# Designing a minibinder for a rhodanese-like protein

The target is a rhodanese-like domain-containing protein from Erysipelotrichales.

Target sequence: MFFKKRKRIDEYVDEVNDNIVLIDVRSQEEYREGHFKGSQNIPLETIRNINIDKSKILYVYCYRGSRSASAVRQLKAMGYNAINIGGIYKTNKKLIGGKS

Starting binder: MLELLRRLVRAFGNGEIQSHAGFEIIADMIIDMLVKVIGAGDYKAEHQYSDLYEELEENYDRAAEREAAALQ

Computed backbone of the complex, before any changes:
Amino acid sequence: MFFKKRKRIDEYVDEVNDNIVLIDVRSQEEYREGHFKGSQNIPLETIRNINIDKSKILYVYCYRGSRSASAVRQLKAMGYNAINIGGIYKTNKKLIGGKS
Amino acid sequence: MLELLRRLVRAFGNGEIQSHAGFEIIADMIIDMLVKVIGAGDYKAEHQYSDLYEELEENYDRAAEREAAALQ
Repeated sequence: MFFKKRKRIDEYVDEVNDNIVLIDVRSQEEYREGHFKGSQNIPLETIRNINIDKSKILYVYCYRGSRSASAVRQLKAMGYNAINIGGIYKTNKKLIGGKS
Repeated sequence: MLELLRRLVRAFGNGEIQSHAGFEIIADMIIDMLVKVIGAGDYKAEHQYSDLYEELEENYDRAAEREAAALQ
């Protein structure tokens, strides 16, 4: 088998636990409008200022998956175990937010 | 660079590149460009490379689905 089925964003979100930190690298405004429950907002332009224990696994998302791909590249260079889980636009989960 | 990556993504999609390693190389090249154009604030290019990245992922997923179906 040359290919394997890729895990979808909702499956990644279901895996979140005490050892996994869910990170939204979208703007603060996008985050406020709707985001996954339990996620932390660290906009891409501030990713170098991240203050999370390196023992954690970082699940990183944005709207389409491109900003999170960029963020993961930077986080790996900083020594984090980071995974691009894709874009929130594909989620079937209920989001929290919209009260700003 | 966009035209080169567009050709590579299409070569993957039409079966001329048929490997997980080929996917990873092309994806890595697109991500390198995304880092550059996002840093430069080039929103048009960011959109174009993001579209290309999504196309590559869709091509990979279709190839994986076809392979899985062929084994059933």

All structures and outcomes here are computed, not measured.

## Around the target's arginines

Problem: Binder Glu54, in helix 3, forms a salt bridge with target Arg64 and a hydrogen bond with target Tyr89. What does E54R do?

Solution: The candidate is predicted to bind worse, so the parent sequence, the best so far, stays. Its pose is uncertain, but arginine probably repels Arg64.

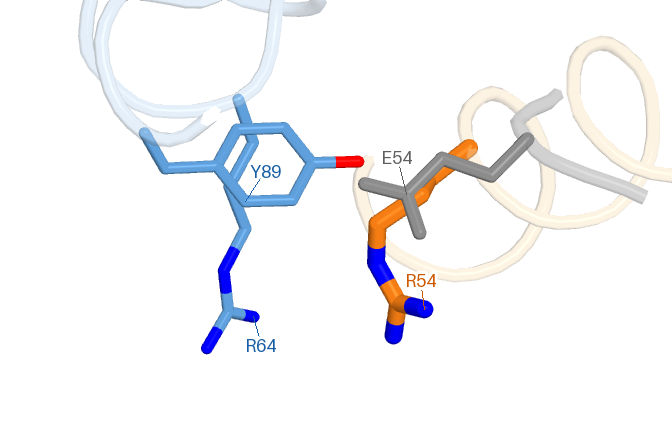
E54R beside target Arg64 and Tyr89, with the old side chain gray, the new one orange and target residues blue. Only one of the repeated predictions is pictured each time, with dashes for its possible hydrogen bonds; the description keeps to bonds found in a majority of the models.

Problem: Binder Asp51, like Glu54, pairs with target Arg64. How do D51Y and E54D fare together?

Solution: Predicted binding is weaker, and both are dropped. Tyr51 finds no stable contact and the shorter Asp54 only grazes Arg64, suggesting that both charge and reach matter.

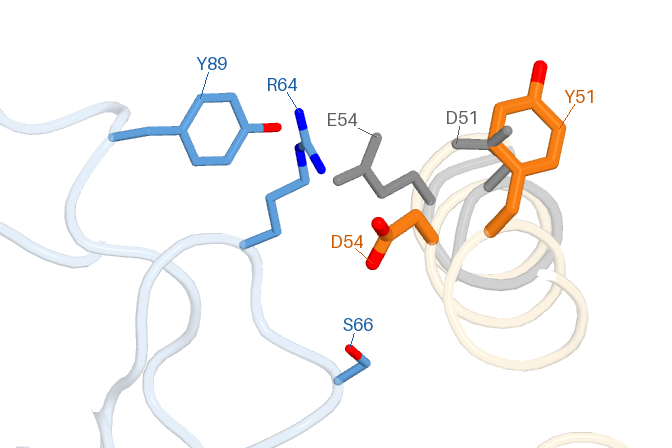
D51Y and E54D with target Arg64, Ser66 and Tyr89.

Problem: Binder Asp28 pairs with target Arg73, Leu34 rests on target Ser66, and Glu46 brushes target Ser66 and Arg67. What follows from D28W, L34Y and E46D?

Solution: The modelled interaction gets much weaker, and the candidate is discarded. No reliable pose emerges; lost charge or crowding by the rings could be responsible.

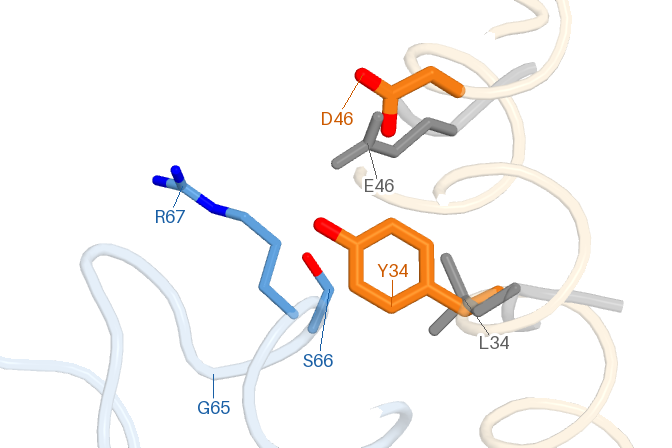
L34Y and E46D overlaid on the parent's pose, near target Gly65, Ser66 and Arg67.

Problem: Binder Glu58, in helix 3, has no lasting target contact. Does E58D matter?

Solution: The change is predicted to be harmless but no improvement, and is not kept. Asp58 pairs with target Lys90, apparently to little effect.

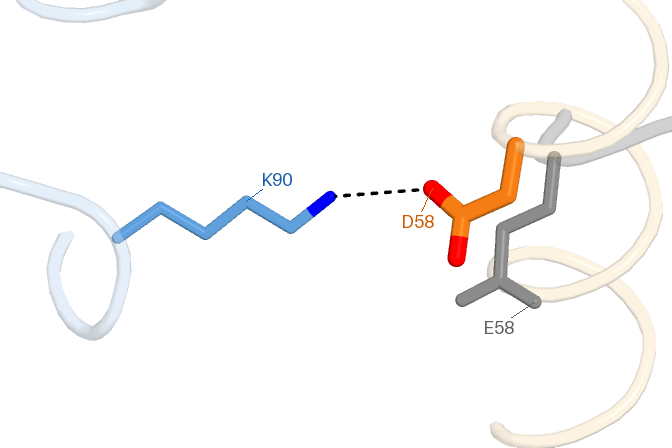
E58D with target Lys90.

Problem: Binder Glu57 lies against target Arg6 and forms a salt bridge with it. What about E57A?

Solution: Inferior by the score, it is set aside. The pose is uncertain, but alanine is probably too short to cover Arg6.

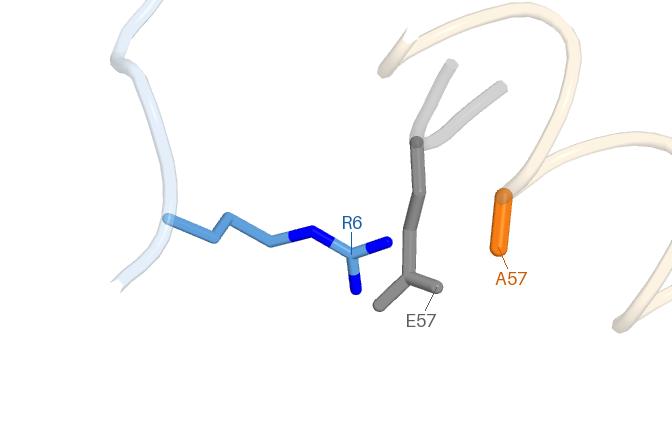
E57A with target Arg6.

## The binder's loop and helical faces

Problem: Binder Ser19, in a loop, grazes target Phe3, Val35 sits on target Ser70, and Ala63 sits on Phe3. How do S19G, V35M and A63V perform?

Solution: This candidate is predicted to bind worse and is dropped. Gly19 and Val63 keep similar contacts, but Met35 only skims target Ser70 and Gln74, and binder Asp61 loses its salt bridge with target Arg8. Methionine may fit poorly, though no change is tested alone.

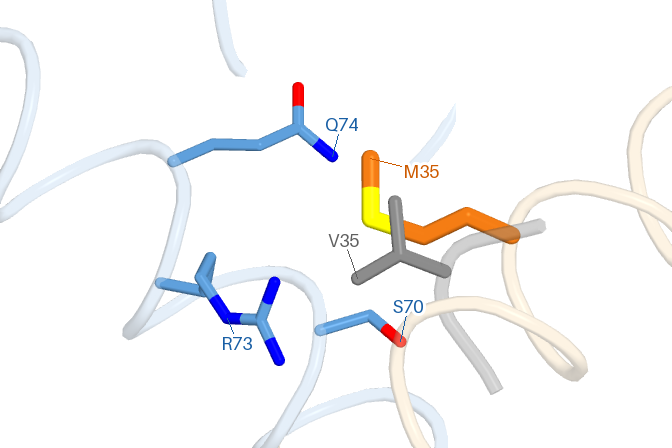
V35M with target Ser70, Arg73 and Gln74.

Problem: Binder Ser50 hydrogen-bonds to target Ser66, and Glu54 engages target Arg64 and Tyr89. What happens with S50M and E54I?

Solution: Predicted binding weakens, so the parent sequence stands. Met50 lies against Ser66 and Ile54 against Arg64, but greasy contact seems a poor substitute for the polar bonds.

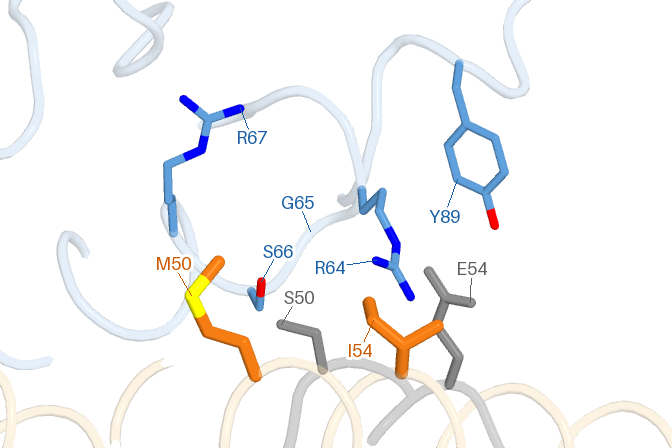
S50M and E54I with target Arg64, Ser66 and Tyr89.

Problem: Binder Ser19 grazes target Phe3, Ser50 bonds to target Ser66, and Leu71 lacks a steady partner. What do S19H, S50D and L71E do?

Solution: They are predicted to be harmful together and are dropped. Without a dependable pose, the cause is unclear.

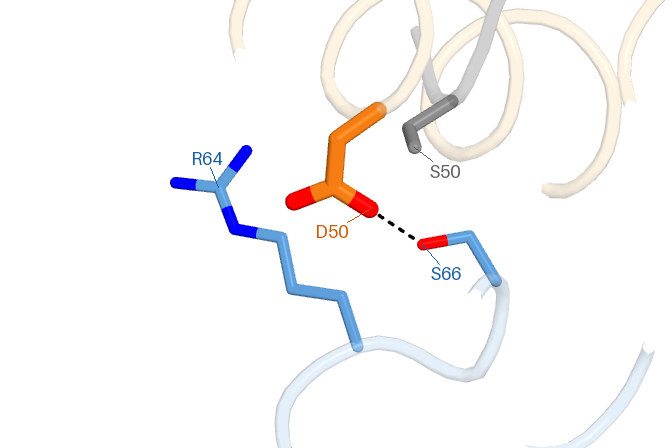
S50D with target Arg64 and Ser66.

Problem: Binder Asp32 pairs with target Arg73, and Ala63 touches target Phe3. How does D32H with A63D compare?

Solution: It is inferior by the score and is not kept. The pose is unresolved, but removing Arg73's partner and placing a charge against an aromatic ring could each hurt.

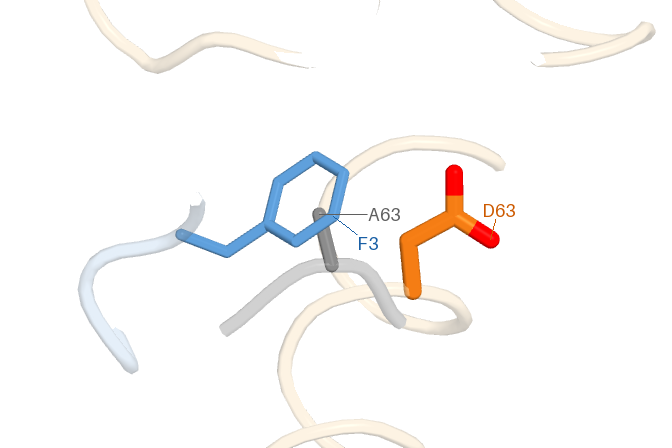
A63D with target Phe3.

Problem: Binder Gly22, in helix 2, makes no steady target contact. What does G22S do?

Solution: The modelled interaction gets stronger, making this the parent sequence. Ser22 also has no steady contact, but binder Gln18 now meets target Phe3 and binder Glu46 hydrogen-bonds to target Ser66. Replacing flexible glycine may steady the helix.

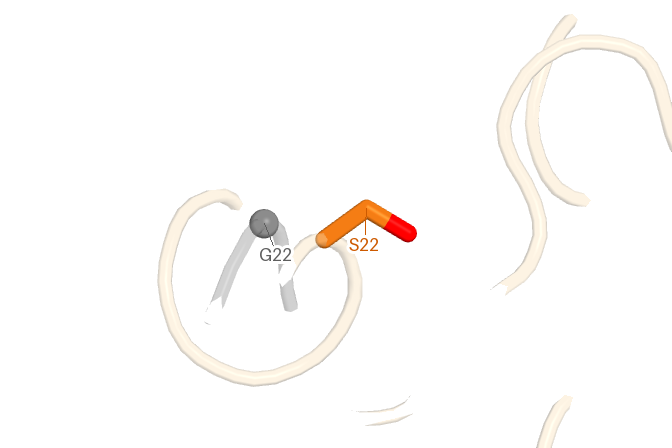
G22S, with no target residue close enough to draw.

Problem: Binder Gly39, in helix 2, has no stable target contact, while His47 hydrogen-bonds to target Arg64. What comes of G39P and H47D?

Solution: Predicted binding is far weaker, and the pair is dropped. No trustworthy pose results. Proline may disrupt the helix, though its effect is not isolated.

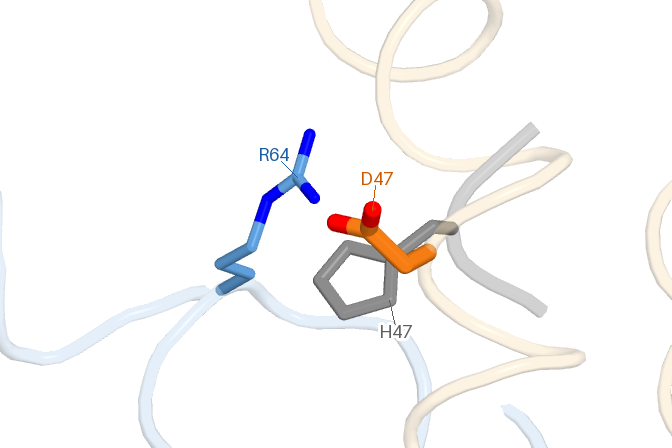
H47D overlaid on the parent's pose, beside target Arg64.

Problem: Binder Gln18 rests on target Phe3, and Asp32 pairs with target Arg73. How do Q18Y and D32Y fare?

Solution: The candidate is predicted to bind much worse and is discarded. Its pose is uncertain, but both candidates lacking Asp32 lose ground, hinting that Arg73 needs this acid.

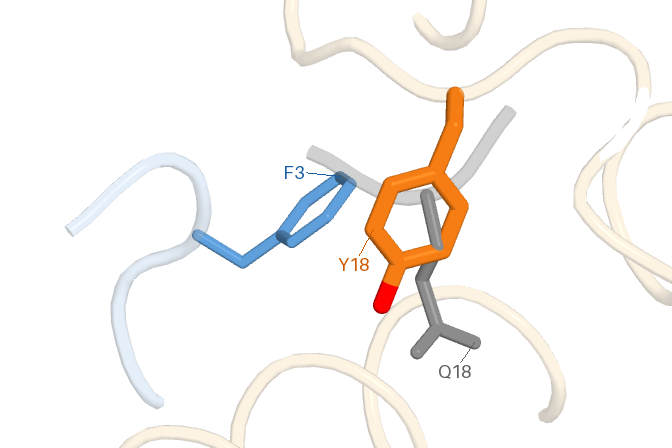
Q18Y with target Phe3.

## The target's N-terminus and the patch around Ser66

Problem: Binder His20 brushes target Phe2, Phe3 and Lys4, His47 bonds to target Arg64, and Glu57 pairs with target Arg6. What do H20E, H47D and E57L do?

Solution: Together they are predicted to be helpful, and all are carried forward. Glu20 meets target Met1, Asp47 forms a salt bridge with Arg64, Leu57 lies along Arg6, and binder Phe12 reaches Phe3. Credit cannot be divided, but position 57 may need bulk more than charge, and the earlier loss with H47D now points toward the proline.

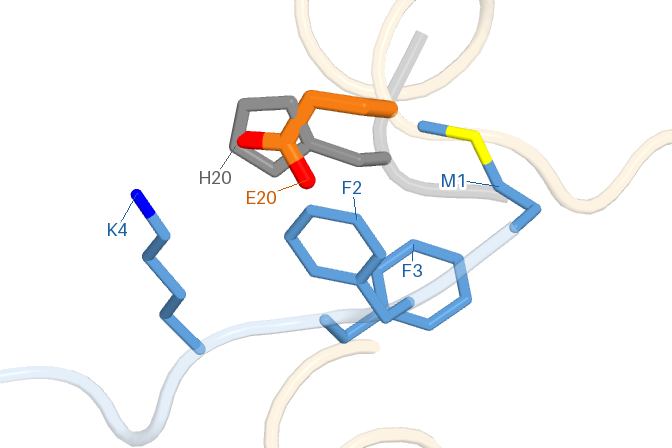
H20E with target Met1, Phe2, Phe3 and Lys4.

Problem: Binder Ile38, in helix 2, now only skims target Leu44, Ser66, Arg67 and Ser70. What about I38Y?

Solution: Predicted binding is stronger, and this becomes the parent sequence. Tyr38 presses against those same residues and hydrogen-bonds to Ser66, while binder Tyr53 reaches target Ala69. The ring probably fills space that isoleucine left open.

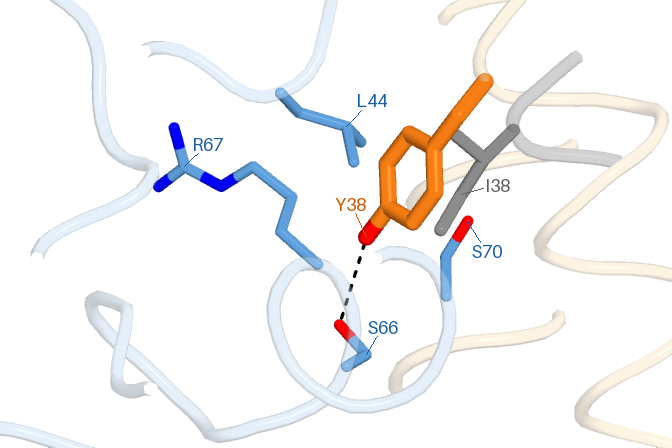
I38Y with target Leu44, Ser66, Arg67 and Ser70.

Problem: Binder Glu20 now touches target Phe3, Tyr38 covers the patch around target Ser66, and Leu71 has no steady partner. What follows from E20K, Y38E and L71F?

Solution: The modelled interaction gets far weaker, and none is kept. Phe71 reaches target Phe2, but Lys20 makes only glancing contact, Glu38 retains just target Arg67, and binder Glu54 loses its salt bridge with target Arg64. Losing the ring at 38 likely contributes.

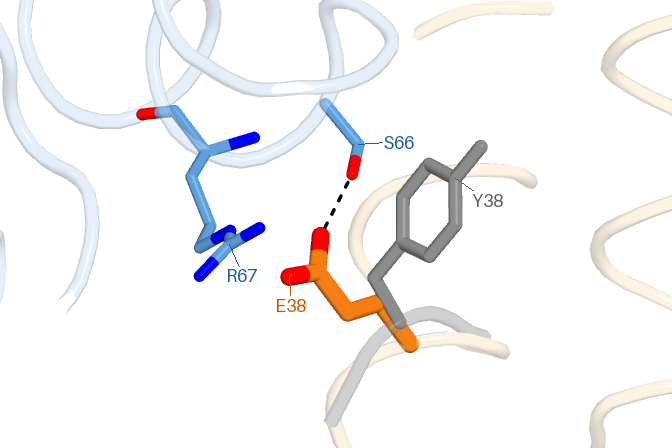
Y38E near target Ser66 and Arg67, with the old binder overlaid on the new pose.

Problem: Binder Asp28 pairs with target Arg73, while Glu67 lies against target Phe2 and Phe3 and hydrogen-bonds to their backbone. How do D28Q and E67I perform?

Solution: Far inferior by the score, they are dropped. The pose is unreliable, but glutamine lacks the charge and isoleucine's side chain cannot make those hydrogen bonds.

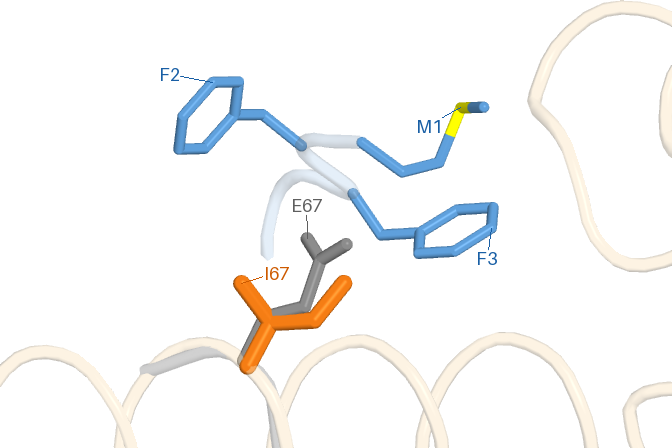
E67I overlaid on the parent's pose, near target Met1, Phe2 and Phe3.

## The binder's flanks and helix contacts

Problem: Binder Asn59, in helix 3, has no lasting target contact. What does N59Y do?

Solution: It is predicted to be very harmful and is discarded. Tyr59 has no lasting contact either, so the interface offers no explanation.

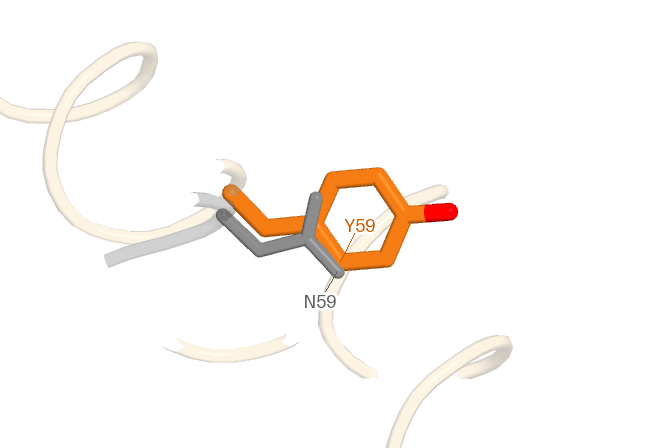
N59Y, with no target residue close enough to draw.

Problem: Neither the binder's own Met1 nor its helix 2 residue Ala27 steadily touches the target. How do M1S and A27E fare?

Solution: The candidate is predicted to bind better and becomes the parent sequence. Neither new residue gains a steady contact. Added negative charge might suit this basic target surface, but that is conjecture.

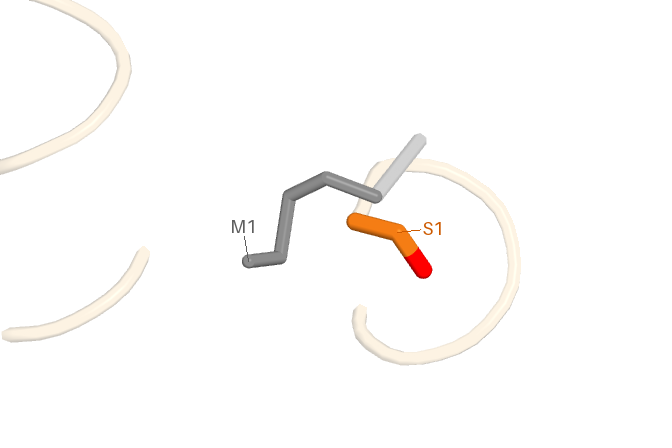
M1S, with no target residue close enough to draw.

Problem: Binder Tyr38 covers target Leu44, Ser66, Arg67 and Ser70, and Glu67 grips target Phe2 and Phe3. What happens with Y38R and E67M?

Solution: Predicted binding is much weaker, so the parent sequence remains. Arg38 pairs with target Glu45 but sits near the like-charged Arg67 and leaves Ser66 and Ser70. Met67 keeps the packing without the backbone hydrogen bonds. Either change could account for the loss.

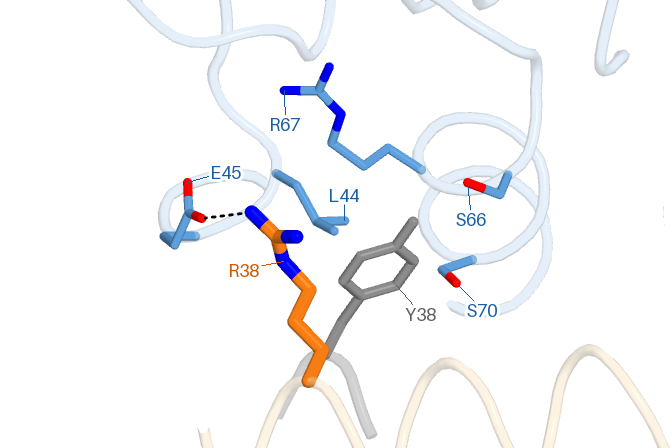
Y38R with target Leu44, Glu45, Ser66, Arg67 and Ser70.

## The interface as a whole

The best design carries M1S, H20E, G22S, A27E, I38Y, H47D and E57L, and is predicted to bind far better than the starting binder.

Final binder: SLELLRRLVRAFGNGEIQSEASFEIIEDMIIDMLVKVYGAGDYKAEDQYSDLYEELLENYDRAAEREAAALQ

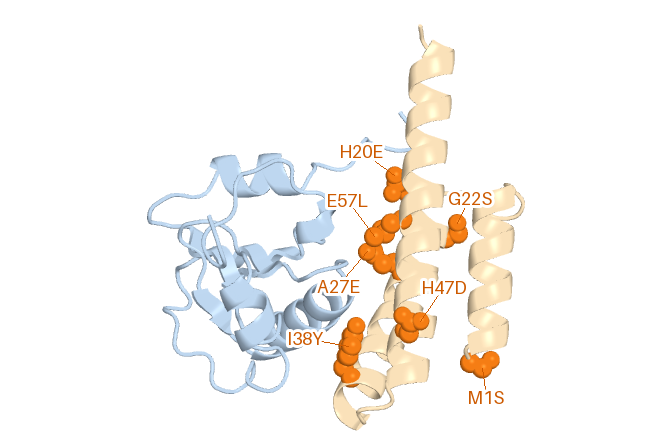
The final complex, with the target pale blue, the binder pale orange and changed side chains as orange spheres.

The predictions favor acids facing the target's arginines: binder Asp47, Asp51 and Glu54 at Arg64, Asp28 and Asp32 at Arg73, and Asp61 at Arg6 and Arg8. Position 57 appears to need enough side chain to cover target Arg6, with charge optional.

They also favor tyrosine at binder position 38, flanked by Ile31, Leu34 and Val35 along the target's helix, with small, polar Ser50 bonding to target Ser66. Target Phe3 is surrounded by binder residues including Phe12, Tyr60, Ala63 and Ala64, while binder Glu67 holds the nearby target backbone. Many of these preferences rest on grouped changes or on modelled contacts alone.

The predictions argue against positive charge opposite target Arg64, charged replacements for binder Tyr38, proline in helix 2, and trading the polar bonds of binder positions 50, 54 and 67 for hydrophobic contact. Positions without target contacts need care too: serine is favored over glycine at 22, and tyrosine is strongly disfavored at 59.